Q: The target is a zinc finger DksA/TraR C4-type domain-containing protein from Actinomycetota.

Target sequence: MLDEATLSRLRSALEEQRENLRKEISEHGADPDSDEVQLDIERGFSDSAHSTAERSRLLSVVRALRSNLRDVERALAKIQLGTYGTCESCGRPISVERLEAIPWALLCIDCKRKGMAR

Starting nanobody, numbered sequentially along the chain: QVQLVESGGGLVQAGGSLRLSCAASGFTFGNYIMAWFRRAPGKEREFVAAIFWRDGITYYTDSVKGRFTISRDHAKNTVSLQMNSLRPEDTAVYYCARVDYYRRGGGGPPETYWGQGTRVTVSA

Predicted starting complex, target first:
Amino acid sequence: MLDEATLSRLRSALEEQRENLRKEISEHGADPDSDEVQLDIERGFSDSAHSTAERSRLLSVVRALRSNLRDVERALAKIQLGTYGTCESCGRPISVERLEAIPWALLCIDCKRKGMAR
Amino acid sequence: QVQLVESGGGLVQAGGSLRLSCAASGFTFGNYIMAWFRRAPGKEREFVAAIFWRDGITYYTDSVKGRFTISRDHAKNTVSLQMNSLRPEDTAVYYCARVDYYRRGGGGPPETYWGQGTRVTVSA
Repeated sequence: MLDEATLSRLRSALEEQRENLRKEISEHGADPDSDEVQLDIERGFSDSAHSTAERSRLLSVVRALRSNLRDVERALAKIQLGTYGTCESCGRPISVERLEAIPWALLCIDCKRKGMAR
Repeated sequence: QVQLVESGGGLVQAGGSLRLSCAASGFTFGNYIMAWFRRAPGKEREFVAAIFWRDGITYYTDSVKGRFTISRDHAKNTVSLQMNSLRPEDTAVYYCARVDYYRRGGGGPPETYWGQGTRVTVSA
């Protein structure tokens, strides 16, 4: 169980991470409010010079940023629901040490190693 | 603007089933969660189940996993809670909620909208 001071600190870290991720997504020319990564990236490219490899790399970066943003927003929502810090797969507590390292963690280390849920 | 109306509560014997429904109106686009909470007599309201509206990912409190299923219907703007293998401990007023954890243009305080509740009584 997380005490209130720890929970408050983790909430603040999640809110900061959310804003940082939204900013990074925008800096790559994508809409942080959109789920349509491919269309956003194509709208953001200047016409001609980009290679297929450059386009693919940019899409991979934006997809990774969006995946992290989704996890951060999900973690923030779980704080409001009262379920933050419980594993989405097995329901057991996620260790405080894990949450302090990765505030957006949604799985305990055991379930993460098994490749569970997402 | 957002209004939530629950239905489907009632009296049922232990081992029985009920399906709760929540009709939502005043929808706007965005990232939000639909959830069920419950309040047993003399206790505080507790989380039961949630579903992210857009991608359909679900969460459950431990005591209901495997017995309750939350689902959504985009066309009808409804969220439902199928409750199987009911126990007397499930007796409560069940509330539908919408949790907006994201607002365009900033990180302003998220809002939660509550329904009026529907009573579920599970007799031994």

A: All structures and binding outcomes here are computed, and none has been tested experimentally.

Q: The first trial combines Phe52Pro, Asp55Asn and Gly107Leu. In the binder's CDR2 loop, Phe52 rests against target Arg74 and Asp55 forms a salt bridge with it, while Gly107 in CDR3 has no steady partner. Which way does binding move?

A: Predicted binding deteriorates sharply, and the variant cannot be placed reliably on the target. Losing both the ring and the negative charge beside target Arg74 may be responsible, but the substitutions cannot be judged separately. The starting design remains the template, the running best on which each trial builds.

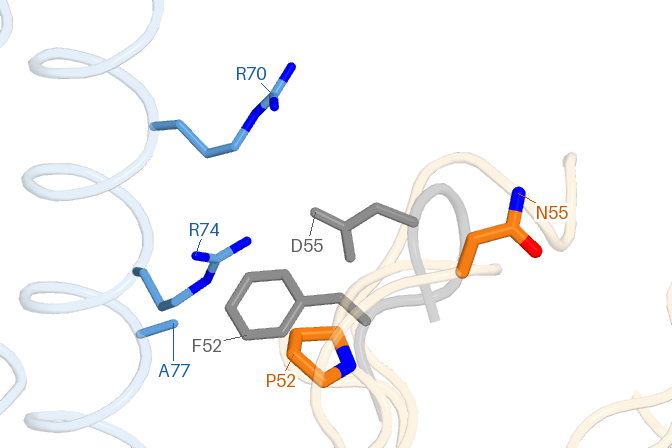
Phe52Pro and Asp55Asn are laid onto the template's pose, with old side chains gray, new ones orange, and target Arg70, Arg74 and Ala77 blue. Only one of the repeated predictions is pictured each time, with dashes for its possible hydrogen bonds; a bond that most other predictions lack is treated as absent in the text.

Q: Binder Tyr59, in CDR2, touches target Lys78 and Glu88 and hydrogen-bonds to the latter. Does Tyr59Trp leave binding intact?

A: Yes, predicted binding is essentially untouched, and the template keeps tyrosine. Tryptophan still meets target Lys78 but loses Glu88, which suggests that this hydrogen bond is dispensable or that the larger ring compensates.

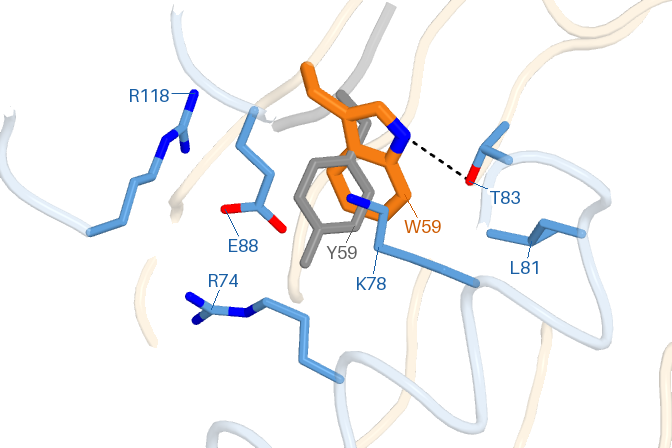
Tyr59Trp is shown with target Arg74, Lys78, Thr83 and Glu88.

Q: Binder Val99, in CDR3, sits against target Gln80. Before I put Val99Tyr on the order sheet, does it hurt binding?

A: Yes, binding is expected to suffer badly, so valine stays. No dependable pose emerges, perhaps because tyrosine is too bulky for the space beside the target helix.

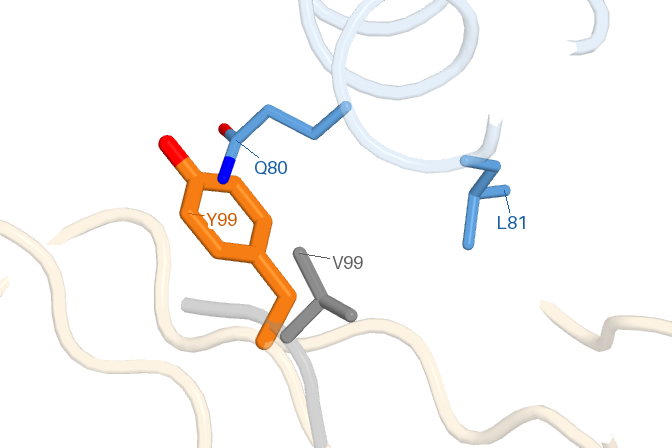
Val99Tyr is laid onto the template's pose beside target Gln80 and Leu81.

Q: Back at binder Tyr59, next to target Lys78 and Glu88, in which direction does Tyr59Lys take binding?

A: Steeply downward in the prediction, and the template is unchanged. The variant has no trustworthy pose. Lysine could in principle pair with target Glu88, but it lacks the ring that tyrosine and tryptophan share and may be repelled by target Lys78.

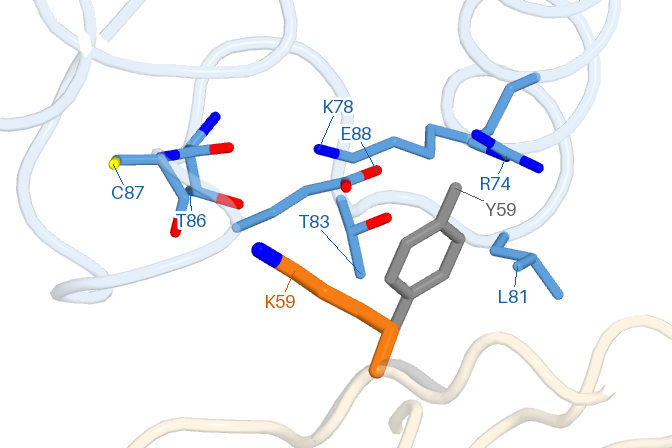
Tyr59Lys is laid onto the template's pose near target Lys78, Thr83 and Glu88.

Q: Next come Tyr101Phe, Tyr102Asp and Pro110Tyr, all in CDR3. Tyr101 lies against target Glu73 and Ala77, Tyr102 against target Arg18, and Pro110 against target Gln80. Does the combination leave binding intact?

A: Yes, and it greatly improves predicted binding, so all three enter the template. Binder Phe101 keeps the same partners, Asp102 has no steady contact, and Tyr110 meets target Gln80 with an added backbone hydrogen bond. Elsewhere, binder Ala35 replaces Phe47 against target Leu81, while binder Ile57 and Asp62 reach target Arg118 and Arg92, respectively. The binder may be better seated overall, but this trial cannot credit any one substitution.

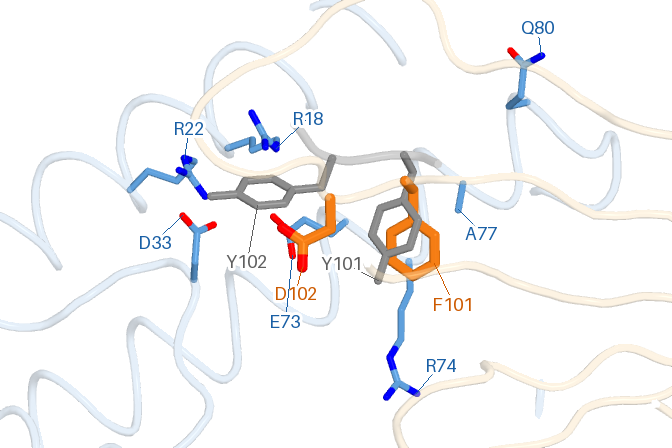
Tyr102Asp and Tyr101Phe are shown with target Arg18, Glu73 and Ala77.

Q: Binder Asp102 has no steady partner. Would restoring tyrosine with Asp102Tyr hurt binding?

A: Yes, modelled binding suffers, and aspartate stays. Tyrosine regains target Arg18, but the pose shifts. Target Leu81 trades binder Ile33 and Ala35 for Phe47 and Ala50, and binder Ile57 loses target Arg118. Aspartate may favor a better seating, possibly helped by its charge near the target's arginines.

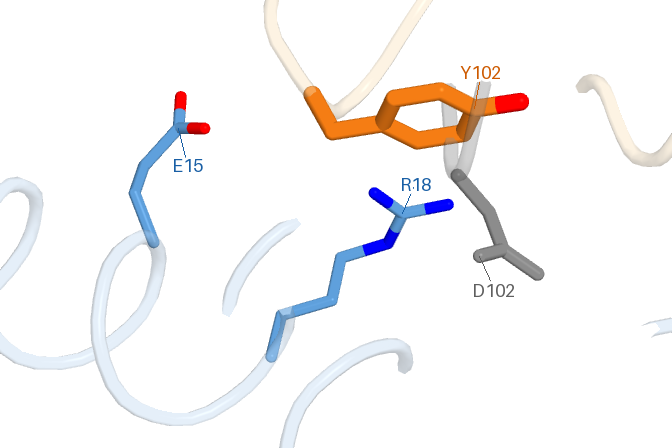
Asp102Tyr is shown near target Glu15 and Arg18, with the old binder laid onto the new pose.

Q: Binder Arg104, in CDR3, leans on Asp33 in a target loop. Which way does Arg104Ser move binding?

A: Computed binding deteriorates greatly, so the template keeps arginine. The variant finds no reliable placement. Serine probably lacks the reach and positive charge that suit this acidic partner.

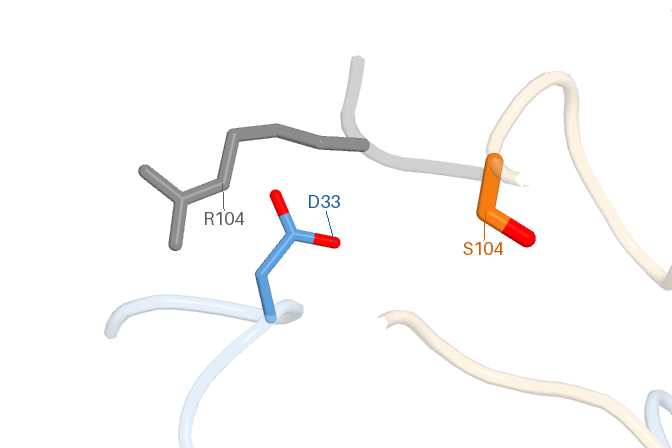
Arg104Ser is laid onto the template's pose beside target Asp33.

Q: Binder Val99 now touches both Gln80 and Leu81 of the target. Does Val99His leave binding intact?

A: No, it severely impairs predicted binding and is dropped. As with tyrosine, no convincing pose results, suggesting that a ring with a polar group fits poorly where compact, nonpolar valine sits.

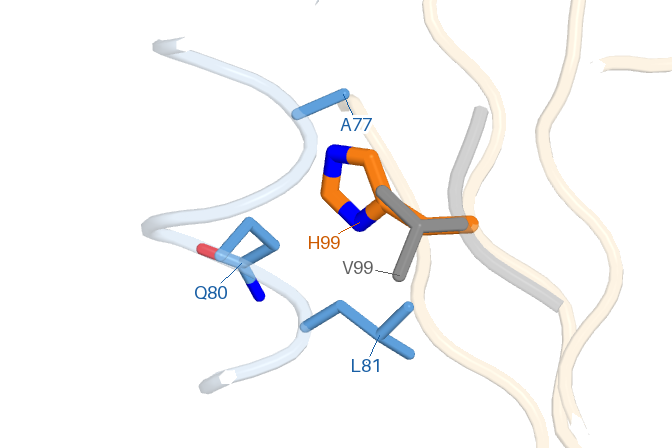
Val99His is laid onto the template's pose near target Ala77, Gln80 and Leu81.

Q: Arg104Gln replaces the binder arginine beside target Asp33 with a fairly long, neutral side chain. Before I order it, does it hurt binding?

A: Yes, binding is predicted to suffer heavily, and arginine stays. Glutamine makes no lasting contact, and binder framework residues Asp62 and Lys65 lose target Arg92 and Cys90. Together with serine, this suggests that polarity cannot replace arginine's charge or full length.

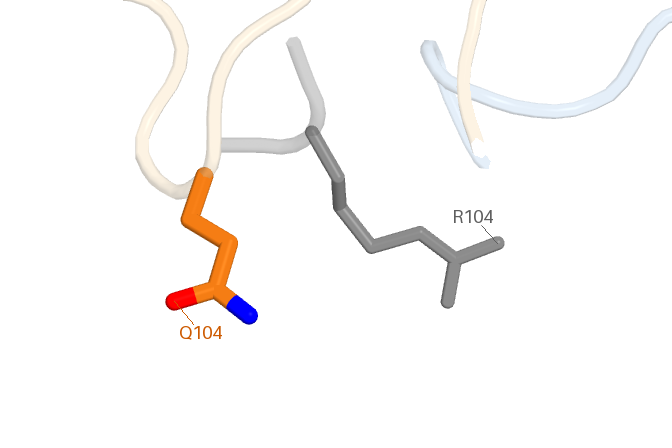
Arg104Gln is shown with the old binder laid onto the new pose and no target residue close enough to draw.

Q: Binder Phe101 rests on target Glu73 and Ala77. For Phe101Tyr, what is the direction of any change?

A: Upward: predicted binding improves, and this becomes the template. Tyrosine keeps both partners and adds target Arg74. Binder Asp62 also gains a salt bridge to target Arg92, although binder Tyr110 loses its backbone hydrogen bond to target Gln80. The hydroxyl may suit this charged stretch of helix, so the earlier triple substitution probably succeeds despite its phenylalanine.

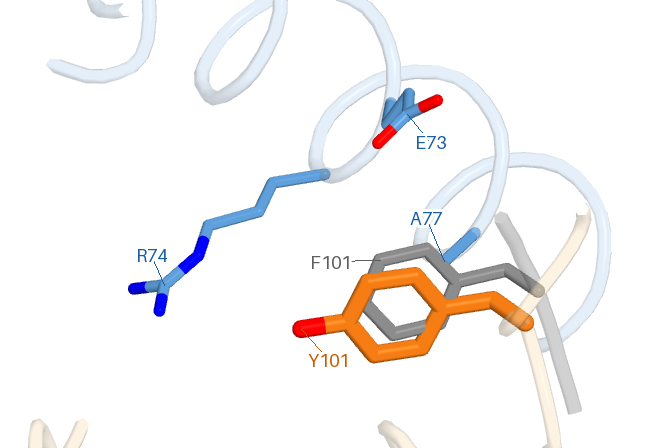
Phe101Tyr is shown with target Glu73, Arg74 and Ala77.

Q: Binder Tyr59 now contacts target Lys78, Thr83 and Glu88, with a hydrogen bond to Thr83. Does binding survive Tyr59Phe intact?

A: No, modelled binding is strongly impaired, and tyrosine stays. Of those target partners, phenylalanine keeps only Lys78. Binder Asp62 and Lys65 lose target Arg92 and Cys90, and binder Asp102 approaches the like charge of target Asp33. Gains at binder Ile57 and Tyr110 apparently do not compensate. Since tryptophan is tolerated, albeit in an earlier template, the position may need a ring that carries a hydrogen-bond donor.

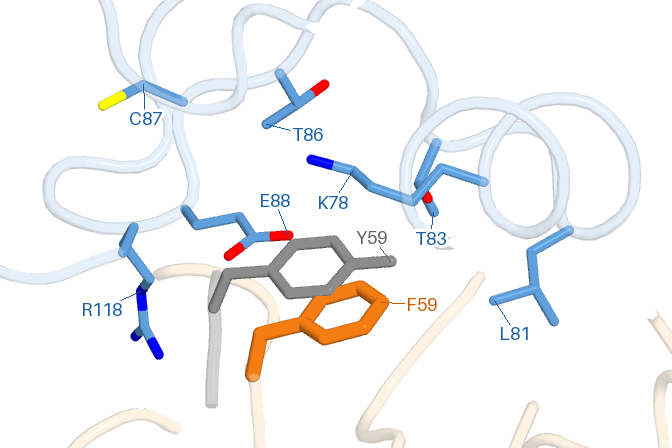
Tyr59Phe is shown with target Lys78, Thr83 and Glu88.

Q: Consider Val99Leu, Arg103Asn and Gly105Lys together in CDR3. Val99 touches target Gln80 and Leu81. Arg103 has a salt bridge to target Glu15 and a backbone hydrogen bond to target Arg18, whose like charge is close by. Gly105 has a backbone hydrogen bond to target Asp33. Would this set hurt binding?

A: Yes, predicted binding suffers greatly, and none is kept. Binder Leu99 retains valine's partners, but Asn103 only grazes target Arg18 and Lys105 has no steady contact. The pose shifts, separating binder Ala35 from target Leu81 and binder Tyr59 from target Thr83. The lost polar links may matter, as may leucine's bulk, but their effects are not separated.

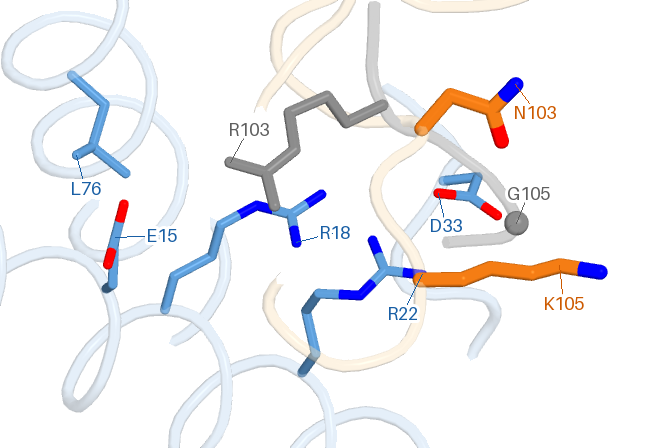
Arg103Asn and Gly105Lys are shown with target Glu15, Arg18 and Asp33.

Q: Binder Phe52 lies against target Arg74 and Lys78. Which way does binding go with Phe52Tyr?

A: Computed binding improves, and Tyr52 joins the template. It keeps target Arg74 and exchanges Lys78 for Glu88, to which it hydrogen-bonds. Binder Phe47 also picks up target Thr86. The added hydroxyl probably lets one side chain link the target's helix and neighboring loop.

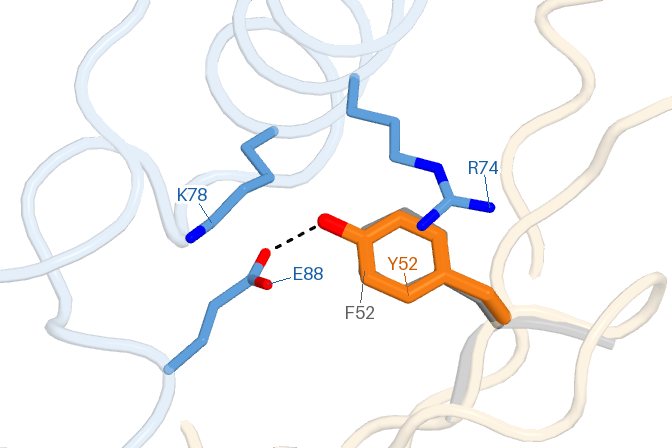
Phe52Tyr is shown with target Arg74, Lys78 and Glu88.

Q: Binder Ala35, in CDR1, touches target Leu81. In CDR3, Arg103 has a backbone hydrogen bond to target Arg18, which binder Gly106 just brushes. Do Ala35Asp, Arg103Gly and Gly106Ala together leave binding intact?

A: No, they are predicted to impair it severely, and the template stands. The binder adopts a different pose, with its new Asp35 in a salt bridge to target Arg74 and its Gly103 and Ala106 making no steady contact. A charge beside nonpolar target Leu81 is a plausible cause, though the CDR3 substitutions may contribute.

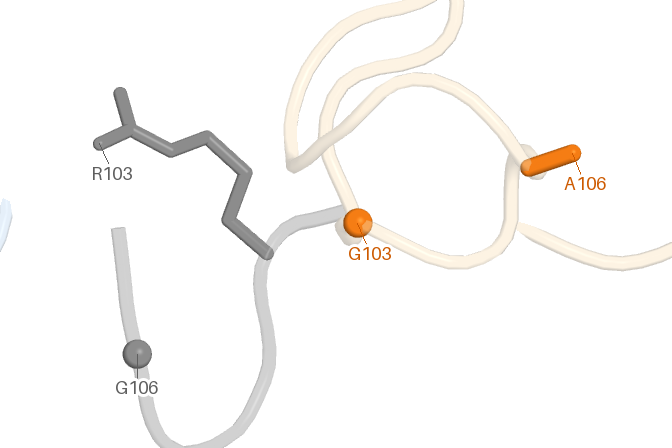
Arg103Gly and Gly106Ala are shown with the old binder laid onto the new pose and no target residue near enough to draw.

Q: Binder Gly105 now only skims target Arg22 and Asp33. Before Gly105Thr goes on the order sheet, does it hurt binding?

A: No, it is essentially neutral in the prediction, and glycine stays. Threonine has no steady partner, and binder Arg103 loses its backbone hydrogen bond to target Arg18, so these contacts seem to contribute little here.

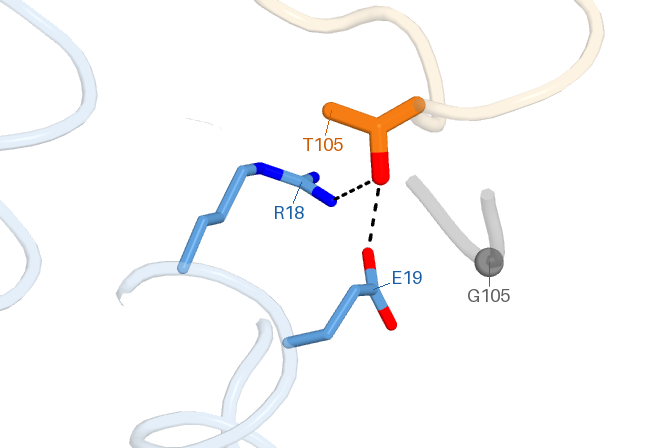
Gly105Thr is shown near target Arg18 and Glu19, with the old binder laid onto the new pose.

Q: Binder Tyr110 covers target Leu76, Ala77 and Gln80. Does Tyr110Phe move binding either way?

A: No clear change is predicted, and the template keeps tyrosine. Phenylalanine covers the same residues, suggesting that the ring matters more than its hydroxyl.

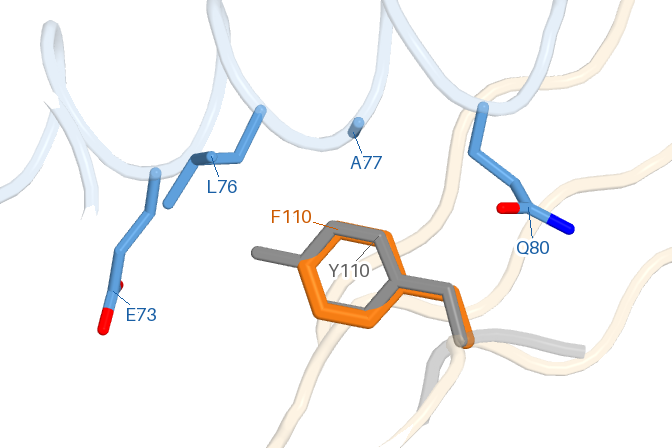
Tyr110Phe is shown with target Leu76, Ala77 and Gln80.

Q: Which design is best overall?

A: The template carrying Phe52Tyr, Tyr102Asp and Pro110Tyr. It is predicted to bind far better than the start, and its interface is modelled with confidence.

Final sequence: QVQLVESGGGLVQAGGSLRLSCAASGFTFGNYIMAWFRRAPGKEREFVAAIYWRDGITYYTDSVKGRFTISRDHAKNTVSLQMNSLRPEDTAVYYCARVDYDRRGGGGPYETYWGQGTRVTVSA

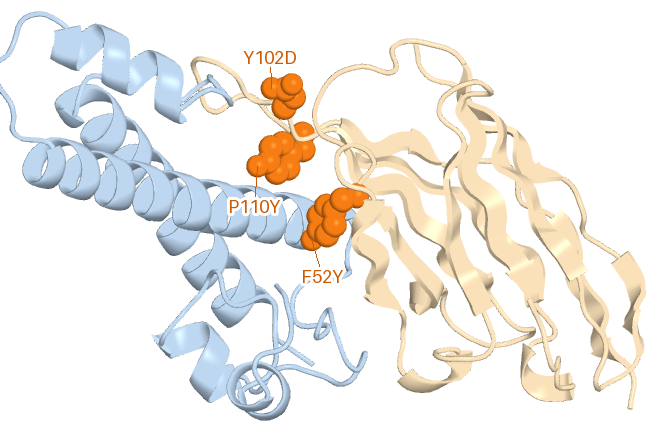
The whole final complex shows the target in pale blue, the binder in pale orange, and the side chains that differ from the start as orange spheres.

Q: What does this target want from a binder?

A: The predictions favor close, largely nonpolar packing on the target helix around Ala77, Gln80 and Leu81, supplied by binder Ile33, Ala35, Phe37, Val99 and Tyr110. Position 99 does best with compact valine, while 110 accepts tyrosine or phenylalanine, although their advantage over proline is never isolated.

Around that patch, they favor tyrosine over phenylalanine at binder positions 52, 59 and 101, facing target Glu88, Thr83 and the Glu73 and Arg74 pair, respectively. They also favor binder Arg104 beside target Asp33, and aspartate over tyrosine at binder position 102. Binder Arg54 and Asp55 keep salt bridges to target Asp35 and Arg74, though neither is varied alone.

The predictions argue against tyrosine or histidine at binder position 99, lysine or phenylalanine at 59, and shorter, neutral side chains at 104. Proline at 52 and aspartate at 35 also look risky, but that evidence comes only from combined substitutions.